# Mutating a nanobody against a bacterial VOC domain protein

The site on this bacterial VOC domain-containing protein posed a mixed chemical problem. Its strands presented aromatic rings next to acidic and basic side chains, with loops and a helical patch alongside. A binder had to cover the greasy parts without stranding polar groups or crowding like charges together.

Target sequence: MSETTKPNPVTPYLSVRNGIEAISFYEQAFGAEEAERYEFEGKLGHAALRINGGVIFMADEFPEHEAMTGNVAPPTLGDRTTFTISLQVDDADAWHQRAVEAGCTSIRDVTEEFFGRHGKVRDPYGHVWSLVTMKAKA

The starting binder was a 114-residue nanobody (VHH): QVQLQESGGGLVQAGGSLRLSCAASGSIPYAYSKGWYRQAPGKQREFVAISLMQLISFAGSVKGRFTISRDNAKNTVYLQMNSLEPEDTAVYYCNVREYGKSYWGQGTQVTVSA

Backbone model:
């Protein structure tokens, strides 16, 4: 059975500007694989991206429909967001470096925490990601 | 496989109303898009209305006259068409999209007489 047709039970849905271009960015930065894309009125109406075995959704913002959507993209809110996506990965240092090389800004360089390695980036669309490699239990 | 079937078409006088139904033969639990399209003879299929996960939108020519709704218990989506005009005459198709698959119905004819 195709696993690309089943989202996570809890699936982040990102609102962005220039969502069609953002697909290529997430492919480069996080190794995303496009599982579905629907374009609507020259913008991204819906996309599903597989990242490291999980799924996120994404669409362009539609500020003229904010009453229906309930949100807008970070640039429309002064580049603020109310959440961080925690991405569990096998090598936080490598993932953080790849994200920065693709155009993310480091909020927090990768350091050793009690739970493992952790770094944090903001992507060019204003969304915030933690990159975490958890310690194996001793 | 899940199949879609449109119904509710027919002949109506200009200014009248019709409600189209699109029934699915089963659940499509990961559908992200439910929409209506139409095709007049000799023309390309054109967008009418869509319900995406984040918004509902209509073609400009039908805004304010058409609405879309659903009854999840019946696996059915509706297109309410009010203030019909002869230019609305077409075969109306239901479309549902989920990841990796798109479903189309067979169409239902709507004819609006002057």
């Amino acid at each position: 059975m195709s696993e690309t047709t089943k989202p996570n039970p809890v699936t982040p849905y990102l609102s962005v500007r220039n969502g069609i271009e953002a697909i290529s960015f997430y492919e480069q930065a996080f190794g995303a694989e496009e599982a579905e894309r629907y374009e609507f009125e020259g913008k991204l109406g819906h996309a599903a991206l597989r990242i490291n075995g999980g799924v996120i959704f994404m669409a362009d913002e539609f500020p003229e429909h904010e009453a229906m959507t309930g949100n807008v993209a970070p640039p429309t809110l002064g580049d603020r967001t109310t959440f961080t996506i925690s991405l569990q990965v096998d090598d936080a240092d490598a993932w953080h470096q790849r994200a920065v090389e693709a155009g993310c800004t480091s909020i927090r360089d990768v350091t050793e925490e009690f739970f493992g390695r952790h770094g944090k980036v903001r992507d060019p669309y204003g969304h915030v990601w933690s990159l975490v490699t958890m310690k194996a239990k001793a | 496989q899940v199949q879609l079937q449109e119904s509710g078409g027919g002949l109506v006088q200009a200014g009248g109303s019709l409600r189209l139904s699109c029934a699915a033969s089963g659940s499509i639990p990961y559908a992200y898009s439910k929409g209506w399209y139409r095709q007049a003879p000799g023309k390309q299929r054109e967008f009418v209305a869509i319900s995406l996960m984040q918004l509902i939108s209509f073609a400009g020519s039908v805004k304010g006259r058409f609405t879309i709704s659903r009854d999840n218990a019946k696996n059915t989506v509706y297109l309410q068409m009010n203030s019909l005009e002869p230019e609305d005459t077409a075969v109306y198709y239901c479309n549902v999209r989920e990841y990796g698959k798109s479903y189309w119905g067979q169409g239902t004819q709507v004819t609006v007489s002057a």

Numbering is sequential along each chain and follows no antibody scheme. All structures and mutation effects here were inferred from computer predictions, and none was measured. Each mutant was made from, and compared with, the best design so far, called the current lead.

## Tyr30Asn

Tyr30Asn was predicted to bind worse than the starting design. The CDR1 tyrosine had rested against Lys6 and Pro7 in the target's N-terminal loop. Proline and the hydrocarbon stem of lysine suit a flat ring, which a small amide probably could not replace. The mutant could not be placed reliably, so its contacts were unknown.

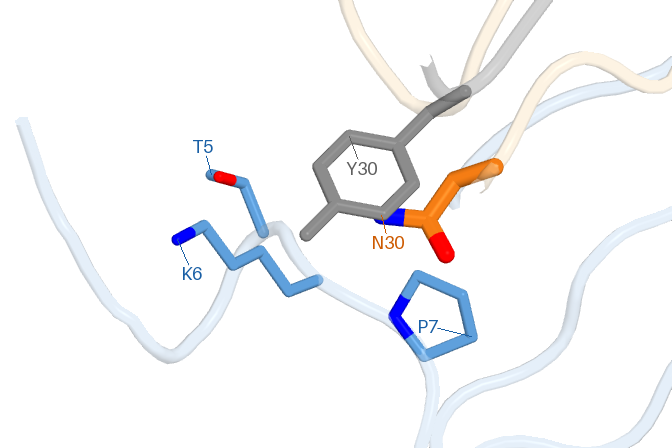
Tyr30Asn near target Thr5, Lys6 and Pro7, with the old side chain gray, the new one orange and target residues blue. In every panel, a dashed line is a polar contact in that particular model; the text counts only contacts that most of the models share.

## Tyr32Gly

Modeling suggested that Tyr32Gly loosened binding relative to the current lead. This CDR1 ring had lain against target Glu36, Tyr38 and His46 and hydrogen-bonded to Glu36. Glycine removed the whole side chain, plausibly leaving a gap over the strands, although no dependable complex emerged to confirm that.

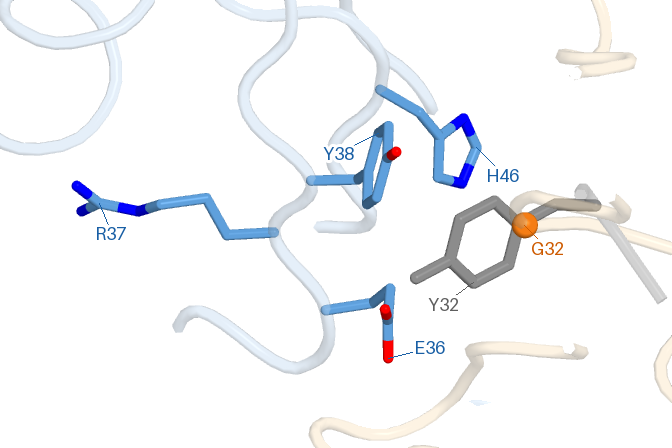
Tyr32Gly beside target Glu36, Tyr38 and His46.

## Gly100Thr

The Gly100Thr mutant was expected to bind less avidly than the current lead. In CDR3, the glycine backbone had hydrogen-bonded to target Glu36. Threonine branches close to the backbone and may have strained the loop, but the mutant's placement was too uncertain to tell.

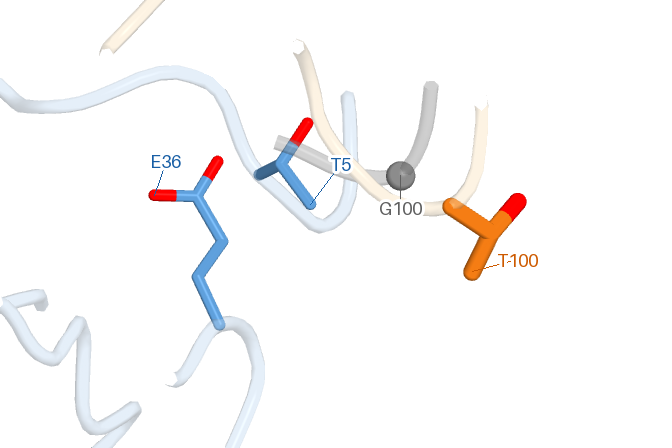
Gly100Thr near target Thr5 and Glu36.

## Ser57Leu

For Ser57Leu, the predicted verdict against the current lead was far better. Both residues touched target Phe40 from CDR2, but leucine offered the ring much more hydrocarbon surface. Nearby, binder Met53 gained contact with target His46, and binder Leu55 with His65 and Thr69, suggesting that the whole loop sat more snugly. This mutant became the current lead.

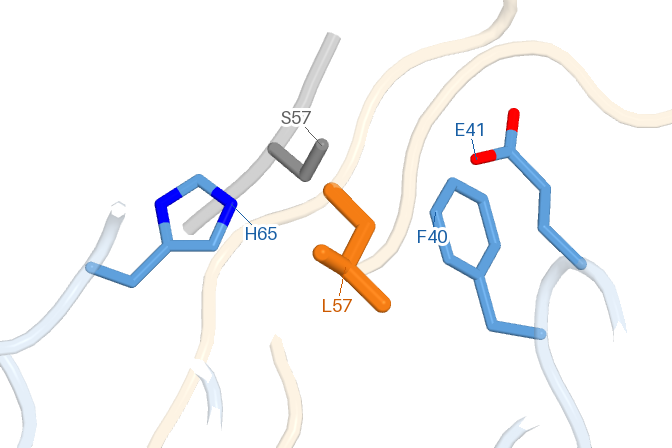
Ser57Leu with target Phe40, Glu41 and His65.

## Leu55Ala

The modeled complex suggested that Leu55Ala left binding about unchanged. The CDR2 leucine had touched target Phe62, His65 and Thr69, whereas alanine kept only Phe62, and binder Met53 lost His46. Neighbors may have compensated: binder Gln54 reached target Ala59 and Thr69, and the binder's Ile56 backbone hydrogen-bonded to His65. The lead kept Leu55.

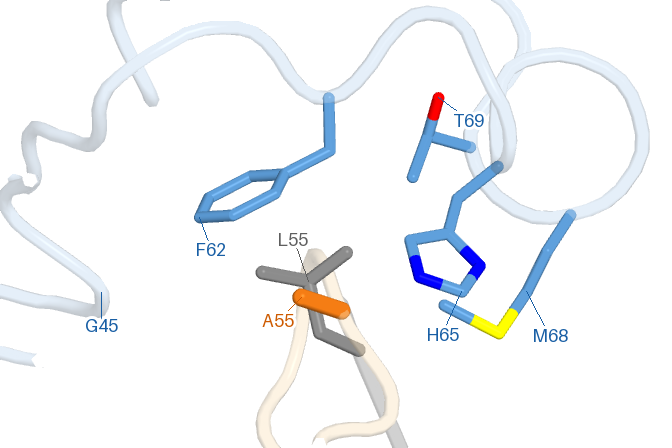
Leu55Ala near target Phe62, His65 and Thr69.

## Phe58Arg

Phe58Arg was expected to bind less tightly than the current lead. Old and new side chains alike only grazed target Phe40, so the contacts did not explain this result in CDR2.

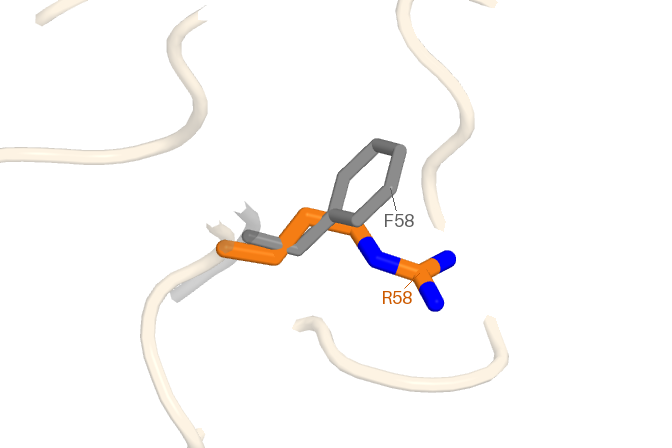
Phe58Arg, with no target residue close enough to be drawn.

## Tyr99Asp

Set against the current lead, Tyr99Asp was predicted to be roughly equivalent. The CDR3 tyrosine had touched target Thr5, Glu36, Ala48 and Phe57, hydrogen-bonding to His46 and, backbone to backbone, to Thr5. Aspartate instead bonded to both the side chain and backbone of Thr5. It also sat near the like-charged Glu36, which lost its hydrogen bond to binder Tyr32. Gains and costs apparently canceled, and the lead stood.

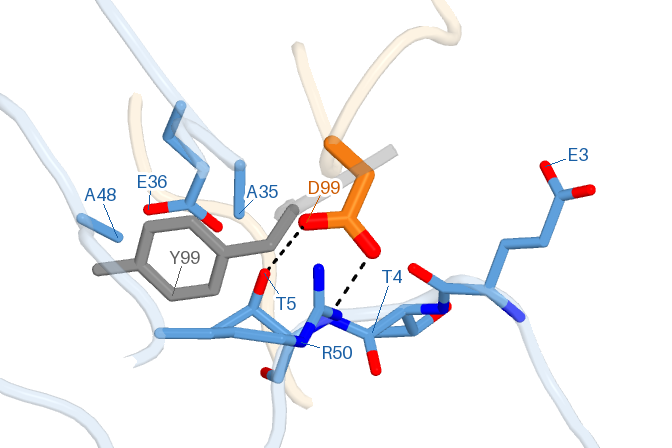
Tyr99Asp near target Thr5, Glu36 and Arg50.

## Tyr99Asn

Modeling indicated that Tyr99Asn made little difference to binding. In place of the ring's contacts, asparagine touched target Thr4, hydrogen-bonded to Thr5 and used its backbone to bond to Glu36. Binder Tyr32 lost its bond to Glu36, and binder Glu98 left Thr4. Polar contacts again seemed able to stand in for the ring, but the mutation was not adopted.

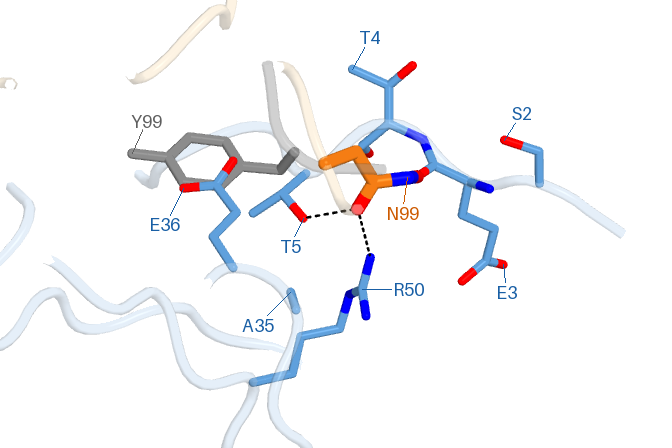
Tyr99Asn near target Thr4, Thr5 and Glu36.

## Gly100Asn

Gly100Asn was expected to bind about as avidly as the current lead. In this lead, the glycine only brushed target Ala35 and Glu36, and asparagine found no lasting partner. Binder Tyr99 shifted toward target Thr4 and Ala35, losing its Glu36 contact and backbone bond to Thr5, while the bond from binder Tyr32 to Glu36 also went. Glycine stayed, although it did not seem indispensable. Threonine's earlier penalty may have reflected its branching or the different background.

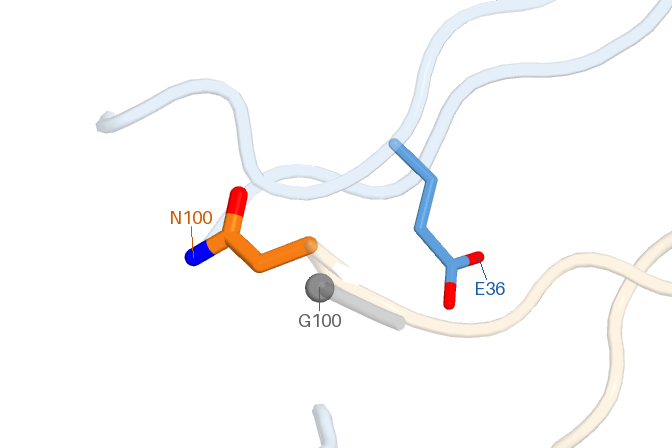
Gly100Asn near target Glu36.

## Gln54Tyr

Gln54Tyr came out worse than the current lead in predicted binding. Both side chains met target Tyr13, so the ring brought no new partner. Meanwhile its CDR2 neighbors Met53 and Leu55 lost target His46 and Thr69, respectively, as though the extra bulk had nudged the loop out of position.

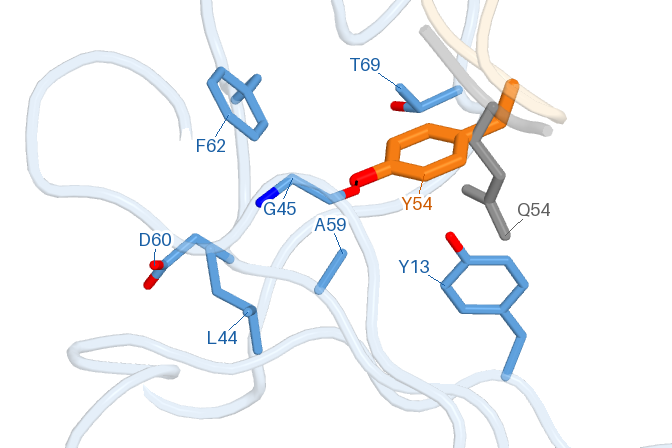
Gln54Tyr near target Tyr13, Phe62 and Thr69.

## Leu57Tyr

The model suggested that Leu57Tyr greatly loosened binding. Tyrosine retained target Phe40 and hydrogen-bonded to Glu41, but the surrounding interface rearranged. Binder Phe47 lost Phe40, Met53 lost His46, and Leu55 exchanged Thr69 for Met68. Binder Leu52 reached Phe40, and binder Tyr37 bonded to target Tyr38. Those gains apparently could not repay the disturbance from an oversized ring.

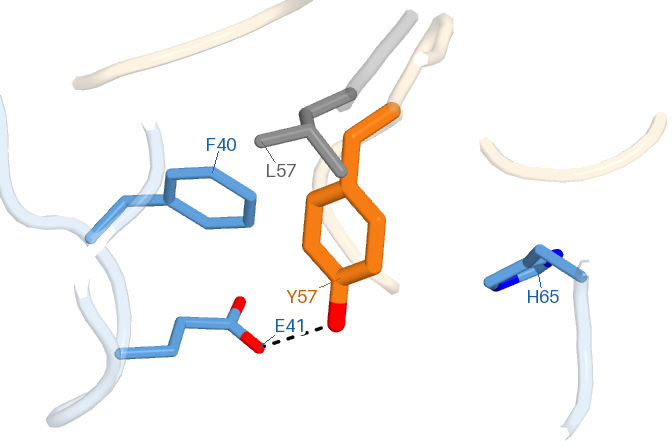
Leu57Tyr with target Phe40, Glu41 and His65.

## Glu98His

Glu98His was expected to hold the target less tightly than the current lead did. The CDR3 glutamate had leaned on target Thr4, while histidine made no persistent contact. Next door, binder Tyr99 lost its bonds to target Thr5 and His46 and its contact with Phe57, so Glu98 may have helped position the loop.

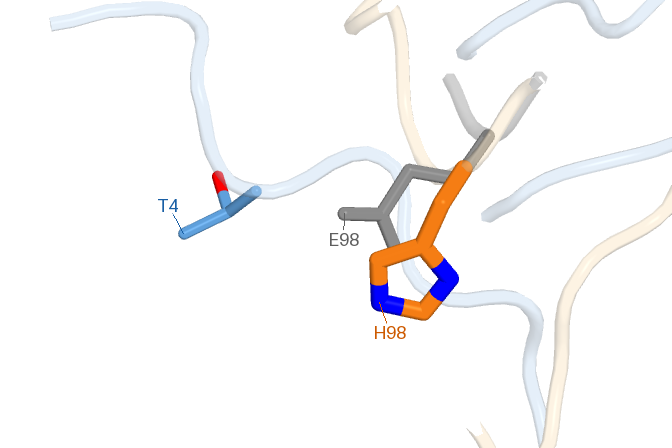
Glu98His near target Thr4.

## Leu57Ile

Compared with the current lead, Leu57Ile was predicted to be far worse. Isoleucine still touched target Phe40, and binder Leu55 gained Met68, but in CDR3 Glu98 lost target Thr4 and Tyr99 lost its bond to His46. The local contacts hardly explained so large a drop. Since the isomers have similar size and greasiness, isoleucine's branch next to the backbone was the likely culprit.

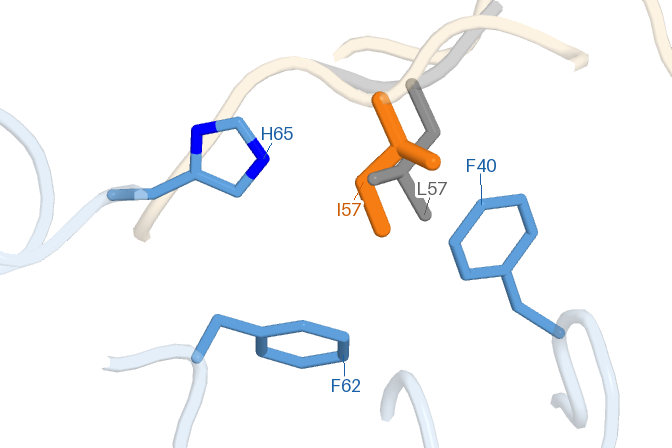
Leu57Ile with target Phe40, Phe62 and His65.

## Tyr99Glu

The modeled complex suggested that Tyr99Glu tightened binding relative to the current lead. Glutamate gave up the ring's contacts on the strands around target His46, but touched Thr4 and Ala35, hydrogen-bonded to the Thr5 side chain and backbone, and formed a salt bridge with Arg50. Binder Tyr32 again lost its bond to Glu36.

Neither aspartate, one methylene shorter, nor neutral asparagine had made that salt bridge, so the gain probably needed both reach and charge. This mutant became the current lead, with Leu57 carried forward.

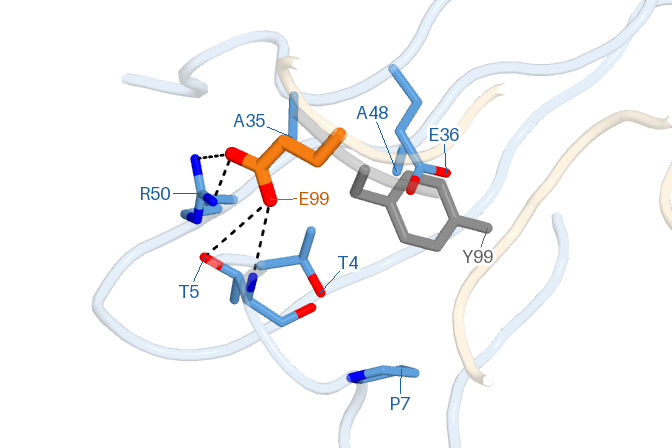
Tyr99Glu near target Thr4, Thr5, Ala35 and Arg50.

## Ser33Val

Ser33Val was expected to bind far less avidly than the current lead. The CDR1 serine had no regular partner, whereas valine reached target Tyr38 and His46. Binder Tyr32 moved from target Glu36 to Phe57, while Met53 gained Tyr13 and Leu55 gained Met68. However, binder Glu99 lost Thr4 and its bond to the Thr5 backbone. The added bulk seemed to buy hydrophobic contact by unsettling CDR3.

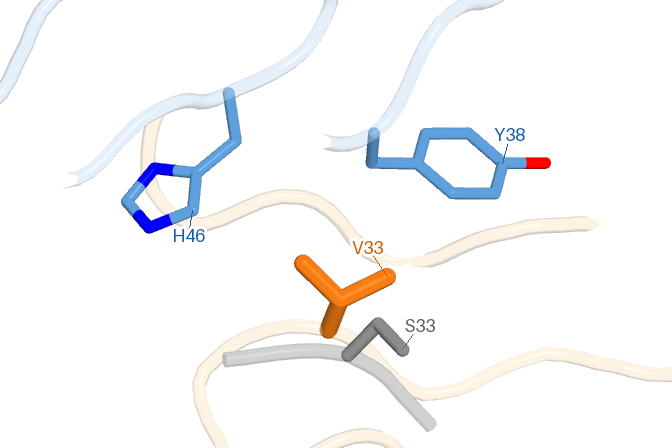
Ser33Val beside target Tyr38 and His46.

## Gln54Gly

For Gln54Gly, predicted binding was far worse than the current lead's. Glycine removed the side chain that had met target Tyr13 and may have made CDR2 floppier, though no trustworthy binding mode was found. Taken with the tyrosine result, this suggested a preference for intermediate size.

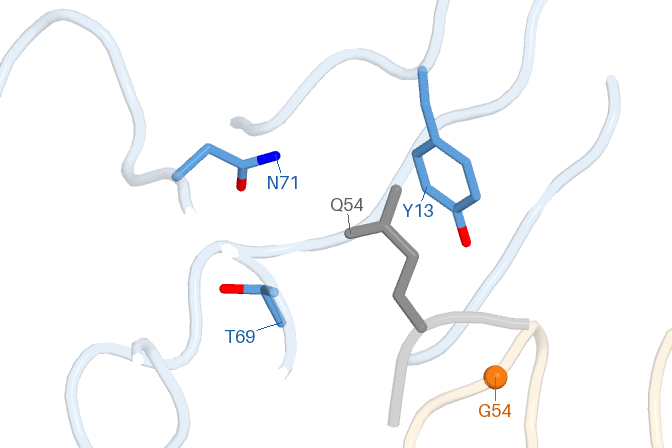
Gln54Gly laid onto the earlier design's pose, near target Tyr13, Thr69 and Asn71.

## Leu57Ile in the Glu99 background

Modeling again suggested that Leu57Ile loosened binding sharply. Leucine had sat against target Phe40, and this time the isoleucine mutant could not be positioned with any certainty. The apparent preference for leucine's shape thus held with either tyrosine or glutamate at binder position 99.

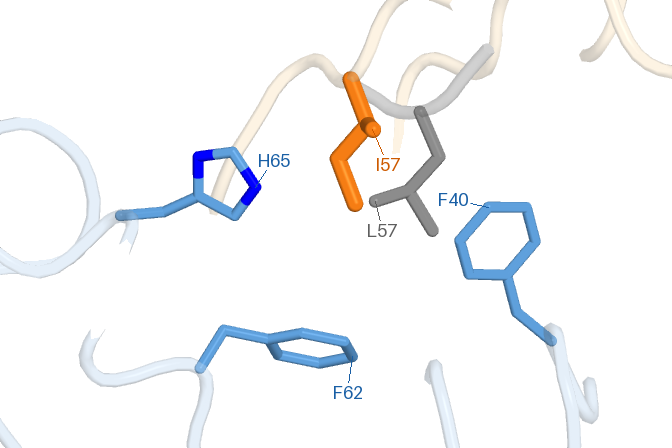
Leu57Ile near target Phe40, Phe62 and His65.

## What the predictions favored for this target

The best design overall was Ser57Leu + Tyr99Glu. It was predicted to bind far better than the start, with moderate confidence in the modeled interface.

Final sequence: QVQLQESGGGLVQAGGSLRLSCAASGSIPYAYSKGWYRQAPGKQREFVAISLMQLILFAGSVKGRFTISRDNAKNTVYLQMNSLEPEDTAVYYCNVREEGKSYWGQGTQVTVSA

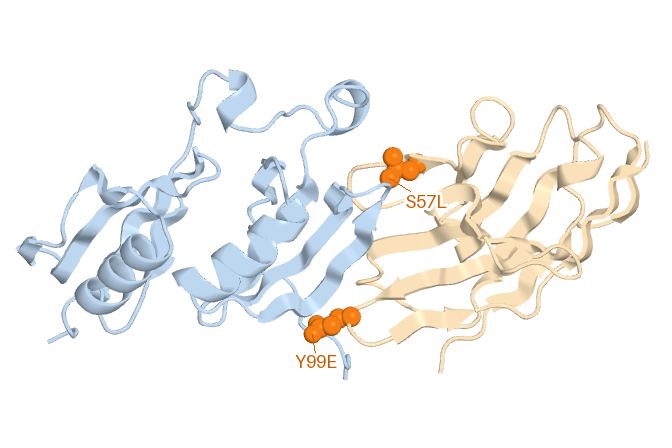
The whole final complex, target pale blue and binder pale orange, with the Ser57Leu and Tyr99Glu side chains as orange spheres.

The predictions favored a largely hydrophobic CDR2 over the target's aromatic residues. Binder position 57 needed leucine against Phe40, with serine apparently too small, tyrosine too bulky and isoleucine wrongly branched. Glutamine at 54 suited target Tyr13 better than either size extreme, while position 55 tolerated alanine. Binder Phe47, Ile50, Leu52, Met53, Ile56 and Arg97 also contributed contacts but were never varied.

In CDR1, the models favored keeping the rings of Tyr30, against target Lys6 and Pro7, and Tyr32, against Glu36 and His46. The Tyr32 hydrogen bond appeared expendable. In CDR3, they favored a long acidic side chain at 99 to engage target Thr5 and Arg50, with Glu98 retained beside it. Binder Lys101 also paired with target Glu3 in the final model, though its contribution was untested.

The predictions argued against branching next to the backbone at binder positions 33, 57 and 100, and against arginine at 58. Extra contacts alone were a poor guide, since several mutants gained some while disturbing others and were predicted to bind worse.